How can a binder grip a surface where small nonpolar patches lie among charged side chains and exposed backbone? Covering such a site displaces water, so the polar groups that become buried need new partners. A nanobody faces that problem here on the helices and loops of a VOC domain-containing protein from an unclassified Chitinophaga.

Target sequence: MDTTVNLDHVGLSVGNLDKMEAWYKTCFNMREIQHLEIESMQVRTVLLQAPNGFKVELIELKNSTREQRFTDPLNAASVQGYGHMALIVIDLHTVFNELINNGALQVIPPSPAVKKGDTYAYVKDLEGNLIELIQNGRQL

Starting nanobody: QVQLQESGGGLVQPGGSLRLSCAASGSDLNLSAMGWYRQPPGKQREWVATIFSSMNAIYADSVKGRFAISRDNAKNTVYLQMNDLKPEDTAVYYCNALKEVPDSWGQGTQVTVSS

The predicted pose of the binder on its target:
Amino acid sequence: MDTTVNLDHVGLSVGNLDKMEAWYKTCFNMREIQHLEIESMQVRTVLLQAPNGFKVELIELKNSTREQRFTDPLNAASVQGYGHMALIVIDLHTVFNELINNGALQVIPPSPAVKKGDTYAYVKDLEGNLIELIQNGRQL
Amino acid sequence: QVQLQESGGGLVQPGGSLRLSCAASGSDLNLSAMGWYRQPPGKQREWVATIFSSMNAIYADSVKGRFAISRDNAKNTVYLQMNDLKPEDTAVYYCNALKEVPDSWGQGTQVTVSS
């Protein structure tokens, strides 16, 4: 009878699993909680978990390709499907600057959101995947 | 285009150290990130370490704590200090700039750790 669901993880296809794992671990203080390799399918995966329980599954499939549609959130929406993930952060300027110092690409610098009091930014990870960062106004 | 030249490889005993160099030259020397890769005998090329223009660095688990990547922007040179070398570190080492798909690789520098 209970139809409650909770988010478990987001899956992300990557070109270089080892490098992207190291990057996500460094940038978001994640740890590896699962590693799978299936040779017959030429796939490797890692499941990473942040201290707050948020999880990302990184998936490396041999011969996967990169799409160029992730230049910004609107351009990402030009192809139907998932466009970006969004993360709530306590200190947007600090997190944004640390990501840039670790090689993330600026897309939208910290800016006022439509919701009064909130601020947001967008970056791309090392392989061009969009990440939105959100600071809610004066929560906690 | 950026031209990259690796050097500093050699034969070393287990537990020994080597320092690799990667000199960059060319018309586009804005190197936001530089990385080291290696190809062990009979295996695919694998990522080793990356250093960003901020001087922050990330490492493959197999080398963390033993290798240190650094850069000298005045010389346009990136280094890989390799300590506590093991037989499994035997490989041809390559440097490259951060790109989604690198176009080409140089000849690299051979590192051999005798067992």

All structures are models, and the effects on binding are estimates that no experiment has tested. Residues are numbered sequentially along each chain, without an antibody numbering scheme.

At the start, the binder's framework Trp47 rests against target Asp18, Lys19 and Ala22. In the binder's CDR2 loop, Phe52 covers target Asn102, Gly103 and Leu126, while Ile58 meets target Ala22, Trp23 and Thr26. Binder Ser54 and Asn56 hydrogen-bond to the target's Asn101 backbone and Asn102, respectively. Each mutant is made from and compared with the parent, the best binder so far.

What does T50W/E100Y do in CDR2 and CDR3?

Result: Predicted affinity is much lower. Binder Thr50 and Glu100 only graze target Lys19 and Arg66, respectively, and the mutant cannot be placed reliably. One or both rings may be too bulky to fit.

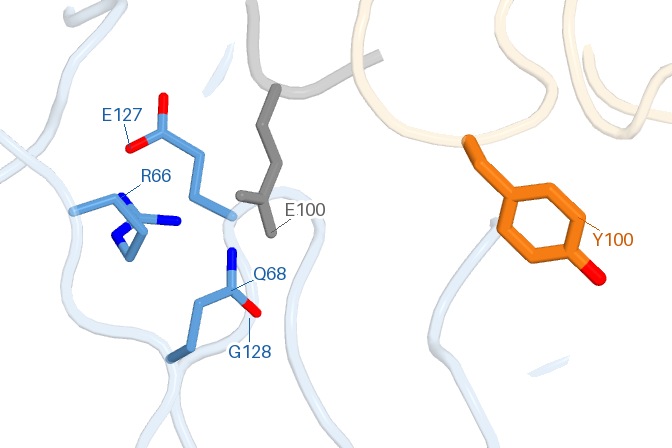
E100Y is overlaid on the parent's pose near target Arg66 and Glu127, with the old side chain gray, the new one orange and target residues blue. In every panel, a dashed line is a polar contact in that particular model; the description keeps to bonds found in a majority of the models.

How does L98D/E100N in CDR3 fare?

Result: This mutant is predicted to bind far more tightly and becomes the parent. Where leucine made only glancing contact, binder Asp98 forms a salt bridge with target Lys19, and binder Thr50 settles against the same lysine. The binder's Asn100 has no stable partner, so the charge pair is the likelier cause, though neither change is tested alone.

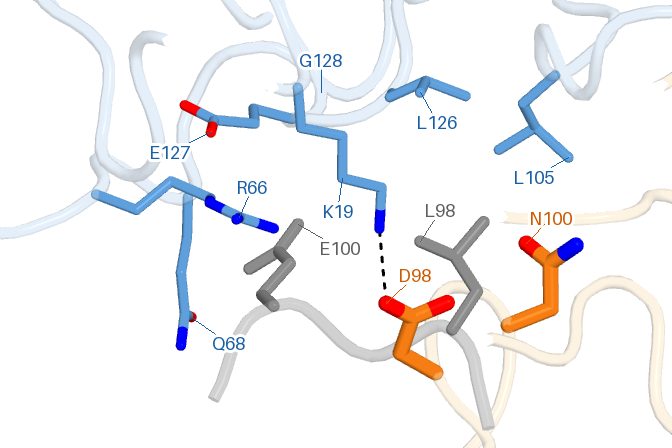
L98D/E100N is shown with target Lys19, Arg66 and Leu126.

What follows from D98E/K99M in the same loop?

Result: The pair is predicted to be tolerated, without gain, so the parent stays. Binder Glu98 keeps the bridge to target Lys19, suggesting that either acid can reach. That lysine gains a hydrogen bond from binder Tyr37 but loses its packing with Thr50. The new Met99 only brushes target Gly103.

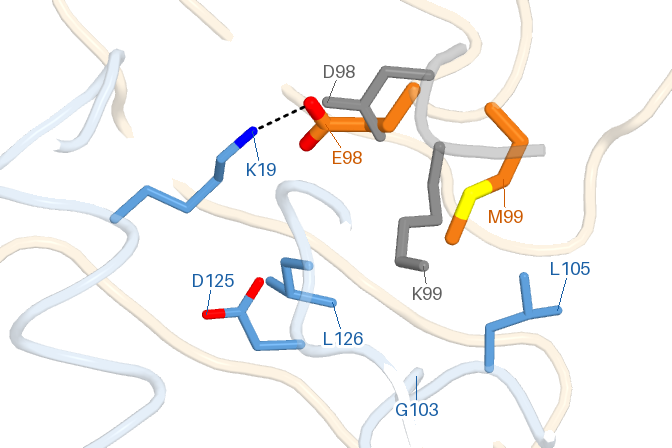
D98E/K99M appears beside target Lys19 and Gly103.

What happens with T50A/S54P in CDR2?

Result: It is predicted to weaken binding greatly. Binder Ala50 no longer reaches target Lys19, and Pro54 loses serine's packing and backbone hydrogen bond at target Asn101. Proline cannot donate a hydrogen bond and may also distort the loop.

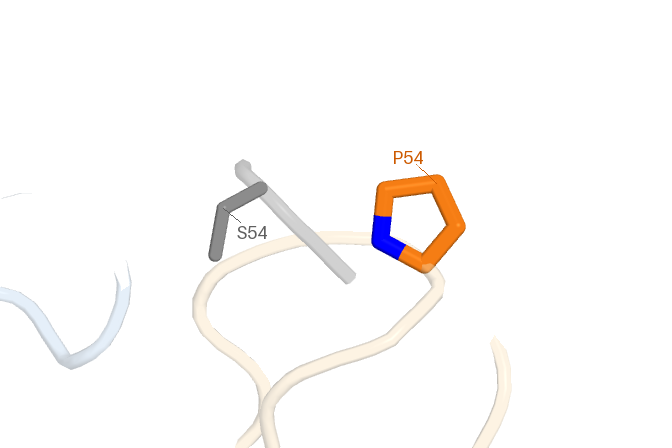
S54P is shown with the parent laid onto the mutant's pose.

How does S32N/Y59F/D103E, one change in each CDR, affect binding?

Result: Predicted affinity is higher, and all three changes carry forward. Binder Asn32 hydrogen-bonds to the backbone of target Gly103, where serine had no lasting contact, while binder Phe59 and Glu103 remain peripheral. Binder Tyr37 gains a hydrogen bond to target Lys19 as Thr50 draws away, and binder Ile58 gains packing against target Ala22. The binder's Asp61 loses both a salt bridge to target Lys25 and a repulsion from target Glu21. With so many shifts, no single change earns the credit.

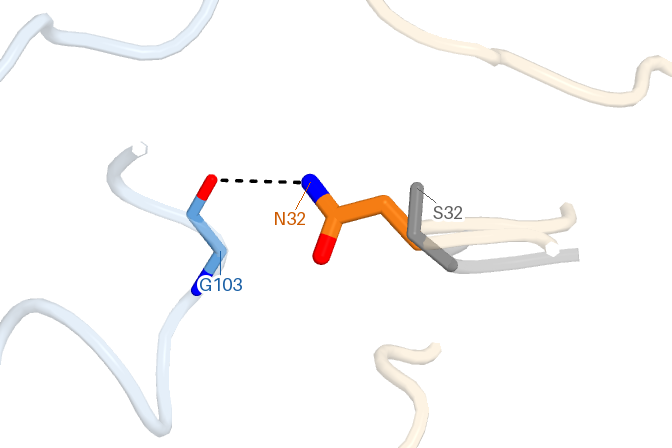
S32N is drawn with target Gly103.

What about S54D/N56G in CDR2?

Result: The changes are predicted to be severely damaging, and no dependable binding arrangement emerges. They replace both side chains that hydrogen-bond to target Asn101 and Asn102. Aspartate lacks serine's donor group and glycine has no side chain, which may explain the loss.

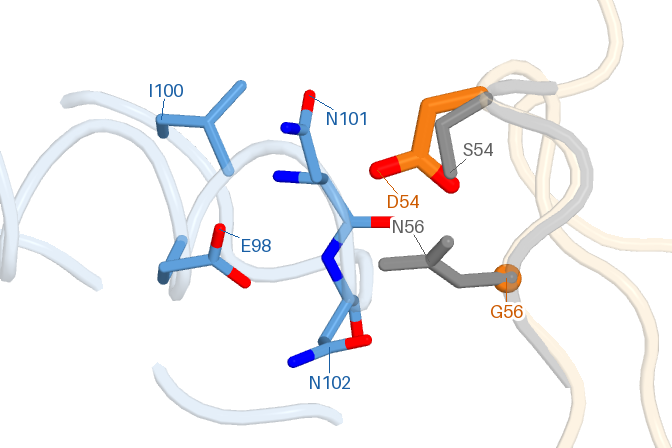
S54D/N56G is overlaid on the parent's pose near target Asn101 and Asn102.

What do the aromatic changes N100Y/V101W do in CDR3?

Result: Predicted affinity is about the same, and the parent is kept. Faint contacts become firmer, with binder Tyr100 against target Leu105 and Trp101 against target Arg66 and Gln68. The contacts do not explain why this brings no gain.

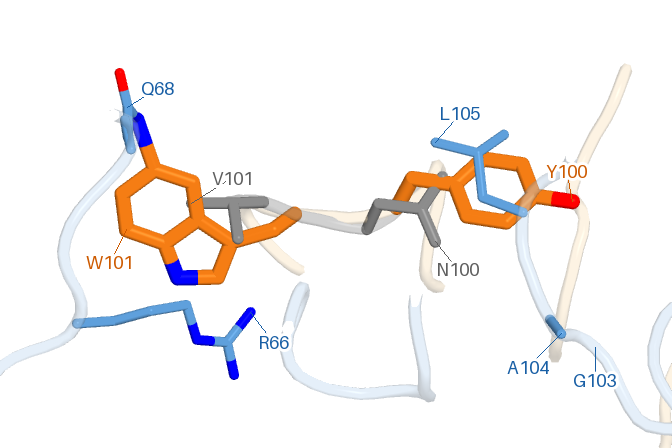
N100Y/V101W is shown with target Arg66, Gln68 and Leu105.

How does N32H/T50A/F52T, spanning CDR1 and CDR2, compare?

Result: The mutant is predicted to bind far more weakly, and its position on the target is uncertain. Threonine probably cannot cover target Asn102, Gly103 and Leu126 as binder Phe52 does, but replacing the hydrogen-bonding Asn32 or trimming Thr50 could also contribute.

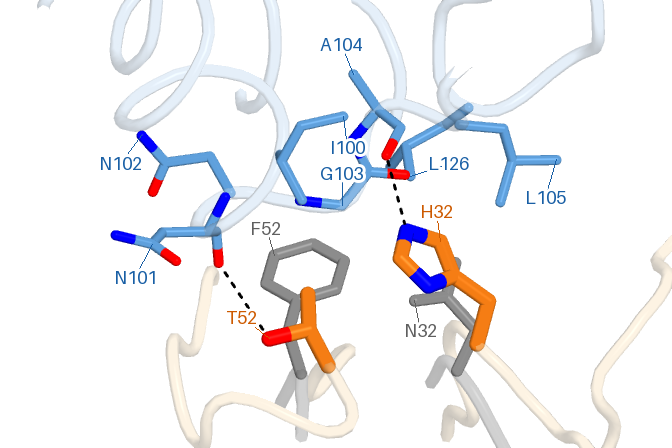
N32H and F52T appear with target Asn102, Gly103 and Leu126.

And N32K/F52G, at two of those positions?

Result: Predicted affinity is much lower. Binder Lys32 loses the hydrogen bond to target Gly103, and Gly52 retains only traces of the ring's contact. New interactions elsewhere, including a hydrogen bond from the binder's Lys99 backbone to target Arg66, apparently cannot compensate.

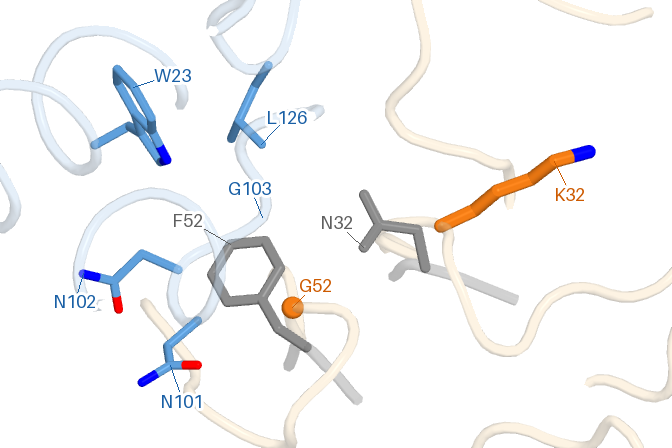
N32K/F52G is drawn with target Asn102, Gly103 and Leu126.

What is the effect of F52L/I58V in CDR2?

Result: It is predicted to weaken binding sharply, leaving no trustworthy model of the complex. Both side chains stay nonpolar but shrink. This suggests that the patches around target Leu126 and Trp23 may need a particular size and shape as well as hydrophobicity.

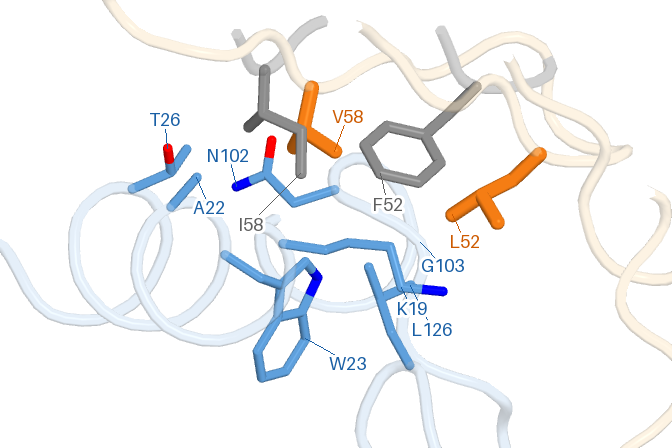
F52L/I58V is shown with target Ala22, Trp23, Thr26 and Leu126.

What happens when T50R/S54R puts two arginines in CDR2?

Result: Predicted affinity is far lower, and the mutant has no reliable placement. Binder Arg50 would bring bulk and positive charge close to target Lys19, while Arg54 may be too long to reproduce serine's bond to target Asn101.

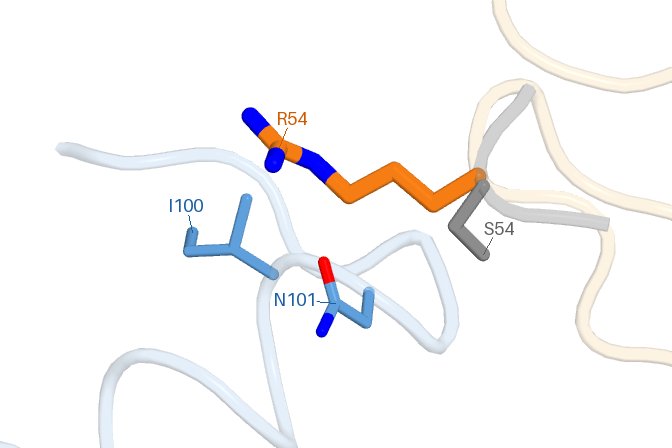
S54R is overlaid on the parent's pose beside target Ile100 and Asn101.

How does L31F/V101L in CDR1 and CDR3 fare?

Result: The pair is predicted to be tolerated, but offers no advantage and is not kept. Binder position 31 stays out of the interface, and Leu101, much like valine, only skims target Arg66, along with nearby Gln68.

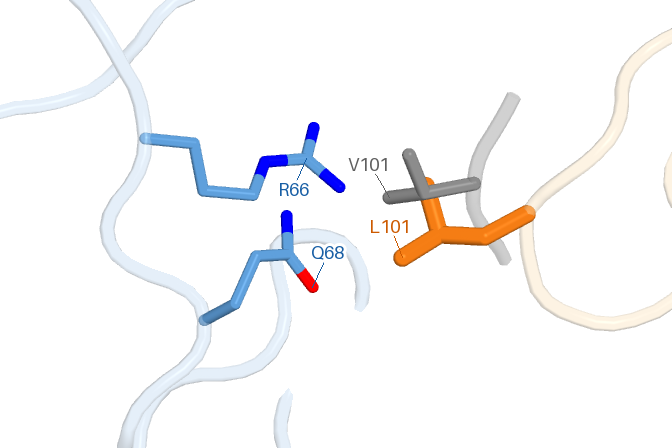
V101L appears beside target Arg66 and Gln68.

What does N32Y/F59P do in CDR1 and CDR2?

Result: This mutant is predicted to bind more weakly. Binder Tyr32 gives up the hydrogen bond to target Gly103. Binder Pro59 keeps a marginal contact with target Ala22, though it might strain the backbone next to the binder's Ile58.

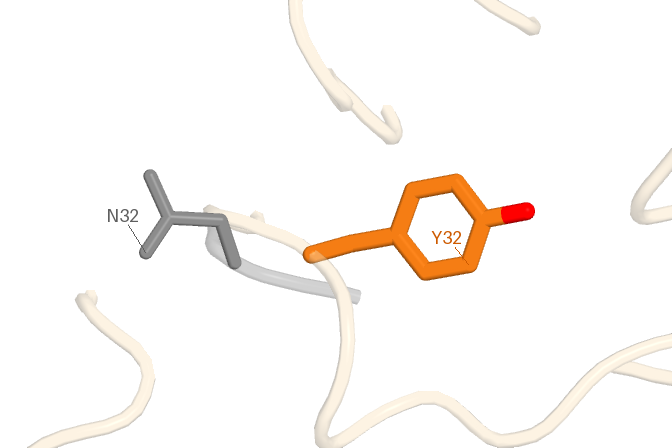
N32Y is shown with the parent laid onto the mutant's pose.

What comes of V101L/P102V in CDR3?

Result: The pair is predicted to be advantageous and gives the new parent. Binder Leu101 now nestles against target Leu105, Glu127 and Gly128, while position 102 still makes no lasting contact. Binder Thr50 regains its packing with target Lys19, and Asn32 loses its bond to target Gly103. Because V101L brought no gain alongside L31F, removing the rigid proline plausibly lets leucine reach this patch.

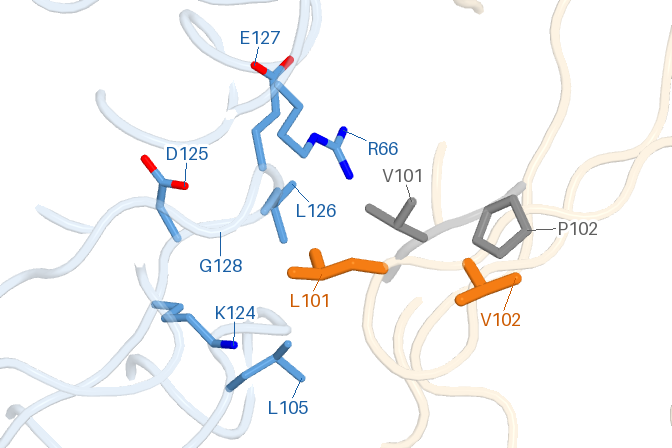
V101L/P102V is drawn with target Leu105, Glu127 and Gly128.

How does F52I/L101F in CDR2 and CDR3 compare?

Result: Predicted affinity is much lower. Binder Phe101 spreads onto target Lys124 and Leu126, and its backbone hydrogen-bonds to target Arg66. However, binder Ile52 misses target Leu126, and binder Thr50 and Ile58 lose packing with target Lys19 and Thr26, respectively. The CDR2 losses seem to outweigh the added contacts.

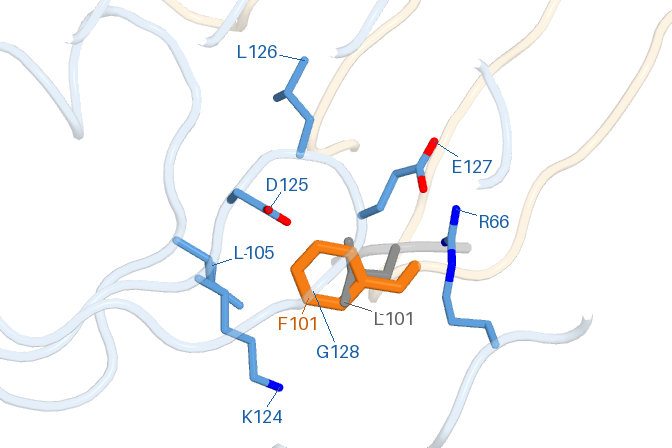
L101F is shown with target Arg66, Leu105, Lys124 and Leu126.

What about the acidic pair N32D/N100D in CDR1 and CDR3?

Result: Predicted affinity is essentially unchanged, so the parent stands. Both asparagines only graze target Leu105. Binder Asp32 does likewise and Asp100 has no stable partner, so the charges probably remain in water.

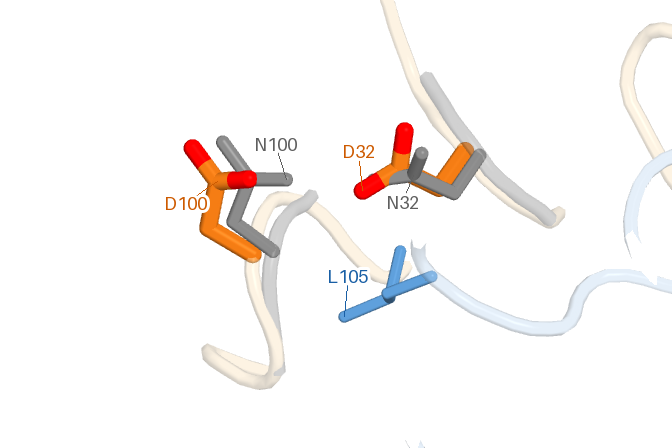
N32D/N100D appears with target Leu105.

What follows from N32L/F52Y/N100S across the three CDRs?

Result: The combination is predicted to weaken binding. Binder Tyr52 preserves the ring's contacts and adds a hydrogen bond to the backbone of target Asn102. Binder Leu32 leans against target Leu105, which Ser100 only brushes. These contacts do not account for the decline.

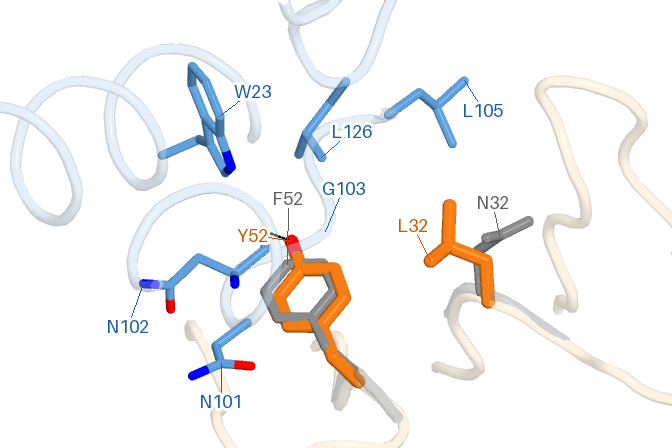
N32L and F52Y are drawn with target Asn102, Leu105 and Leu126.

What does F52K/N100K do in CDR2 and CDR3?

Result: It is predicted to be highly damaging, with no credible bound arrangement. Binder Asn100 was peripheral, so the likelier cause is a flexible, charged lysine replacing the ring over target Gly103 and Leu126.

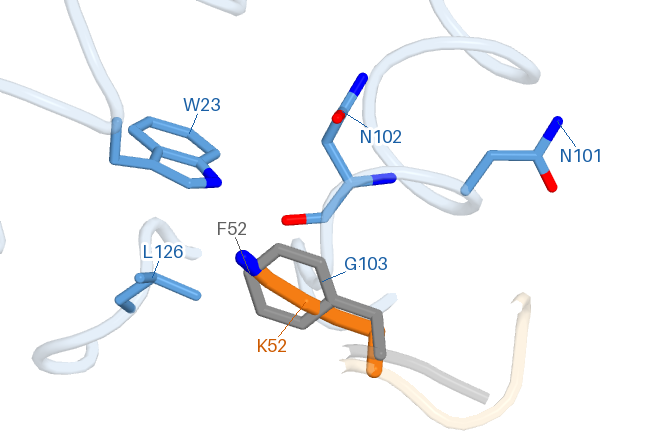
F52K is shown with target Asn102, Gly103 and Leu126.

The best design overall carries S32N/Y59F/L98D/E100N/V101L/P102V/D103E. It is predicted to bind far more tightly than the starting nanobody, and its interface is modeled with confidence.

Final sequence: QVQLQESGGGLVQPGGSLRLSCAASGSDLNLNAMGWYRQPPGKQREWVATIFSSMNAIFADSVKGRFAISRDNAKNTVYLQMNDLKPEDTAVYYCNADKNLVESWGQGTQVTVSS

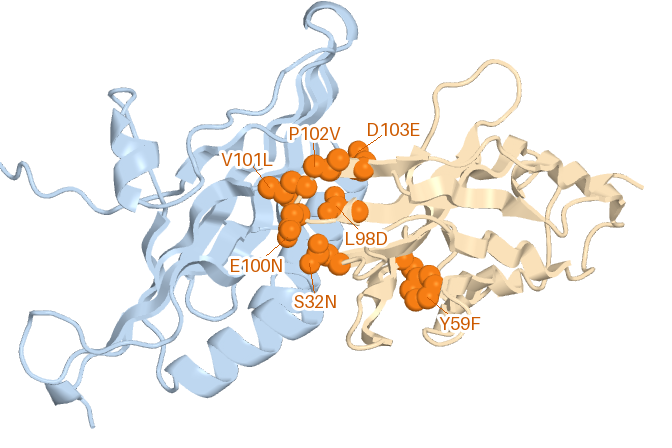
The final complex has the target in pale blue and the binder in pale orange, with side chains that differ from the start as orange spheres.

What does this target want from a binder? The predictions favor keeping the CDR2 core: Phe52 over target Gly103 and Leu126, Ile58 against the helix bearing target Trp23, a compact Thr50, and Ser54 and Asn56 as short hydrogen-bonding partners. Every mutant that replaces Phe52 has lower predicted affinity, although each also carries other changes.

Around target Lys19, the models favor packing from binder Trp47 and a hydrogen bond from binder Tyr37. An acid at binder position 98 accompanies the largest predicted gain, though its salt bridge is not among the final model's main contacts. In CDR3, they favor Leu101 against target Leu105, with valine in place of the neighboring proline.

The predictions argue against shrinking the CDR2 core, crowding it, or introducing charge or proline there, even when extra contacts appear elsewhere.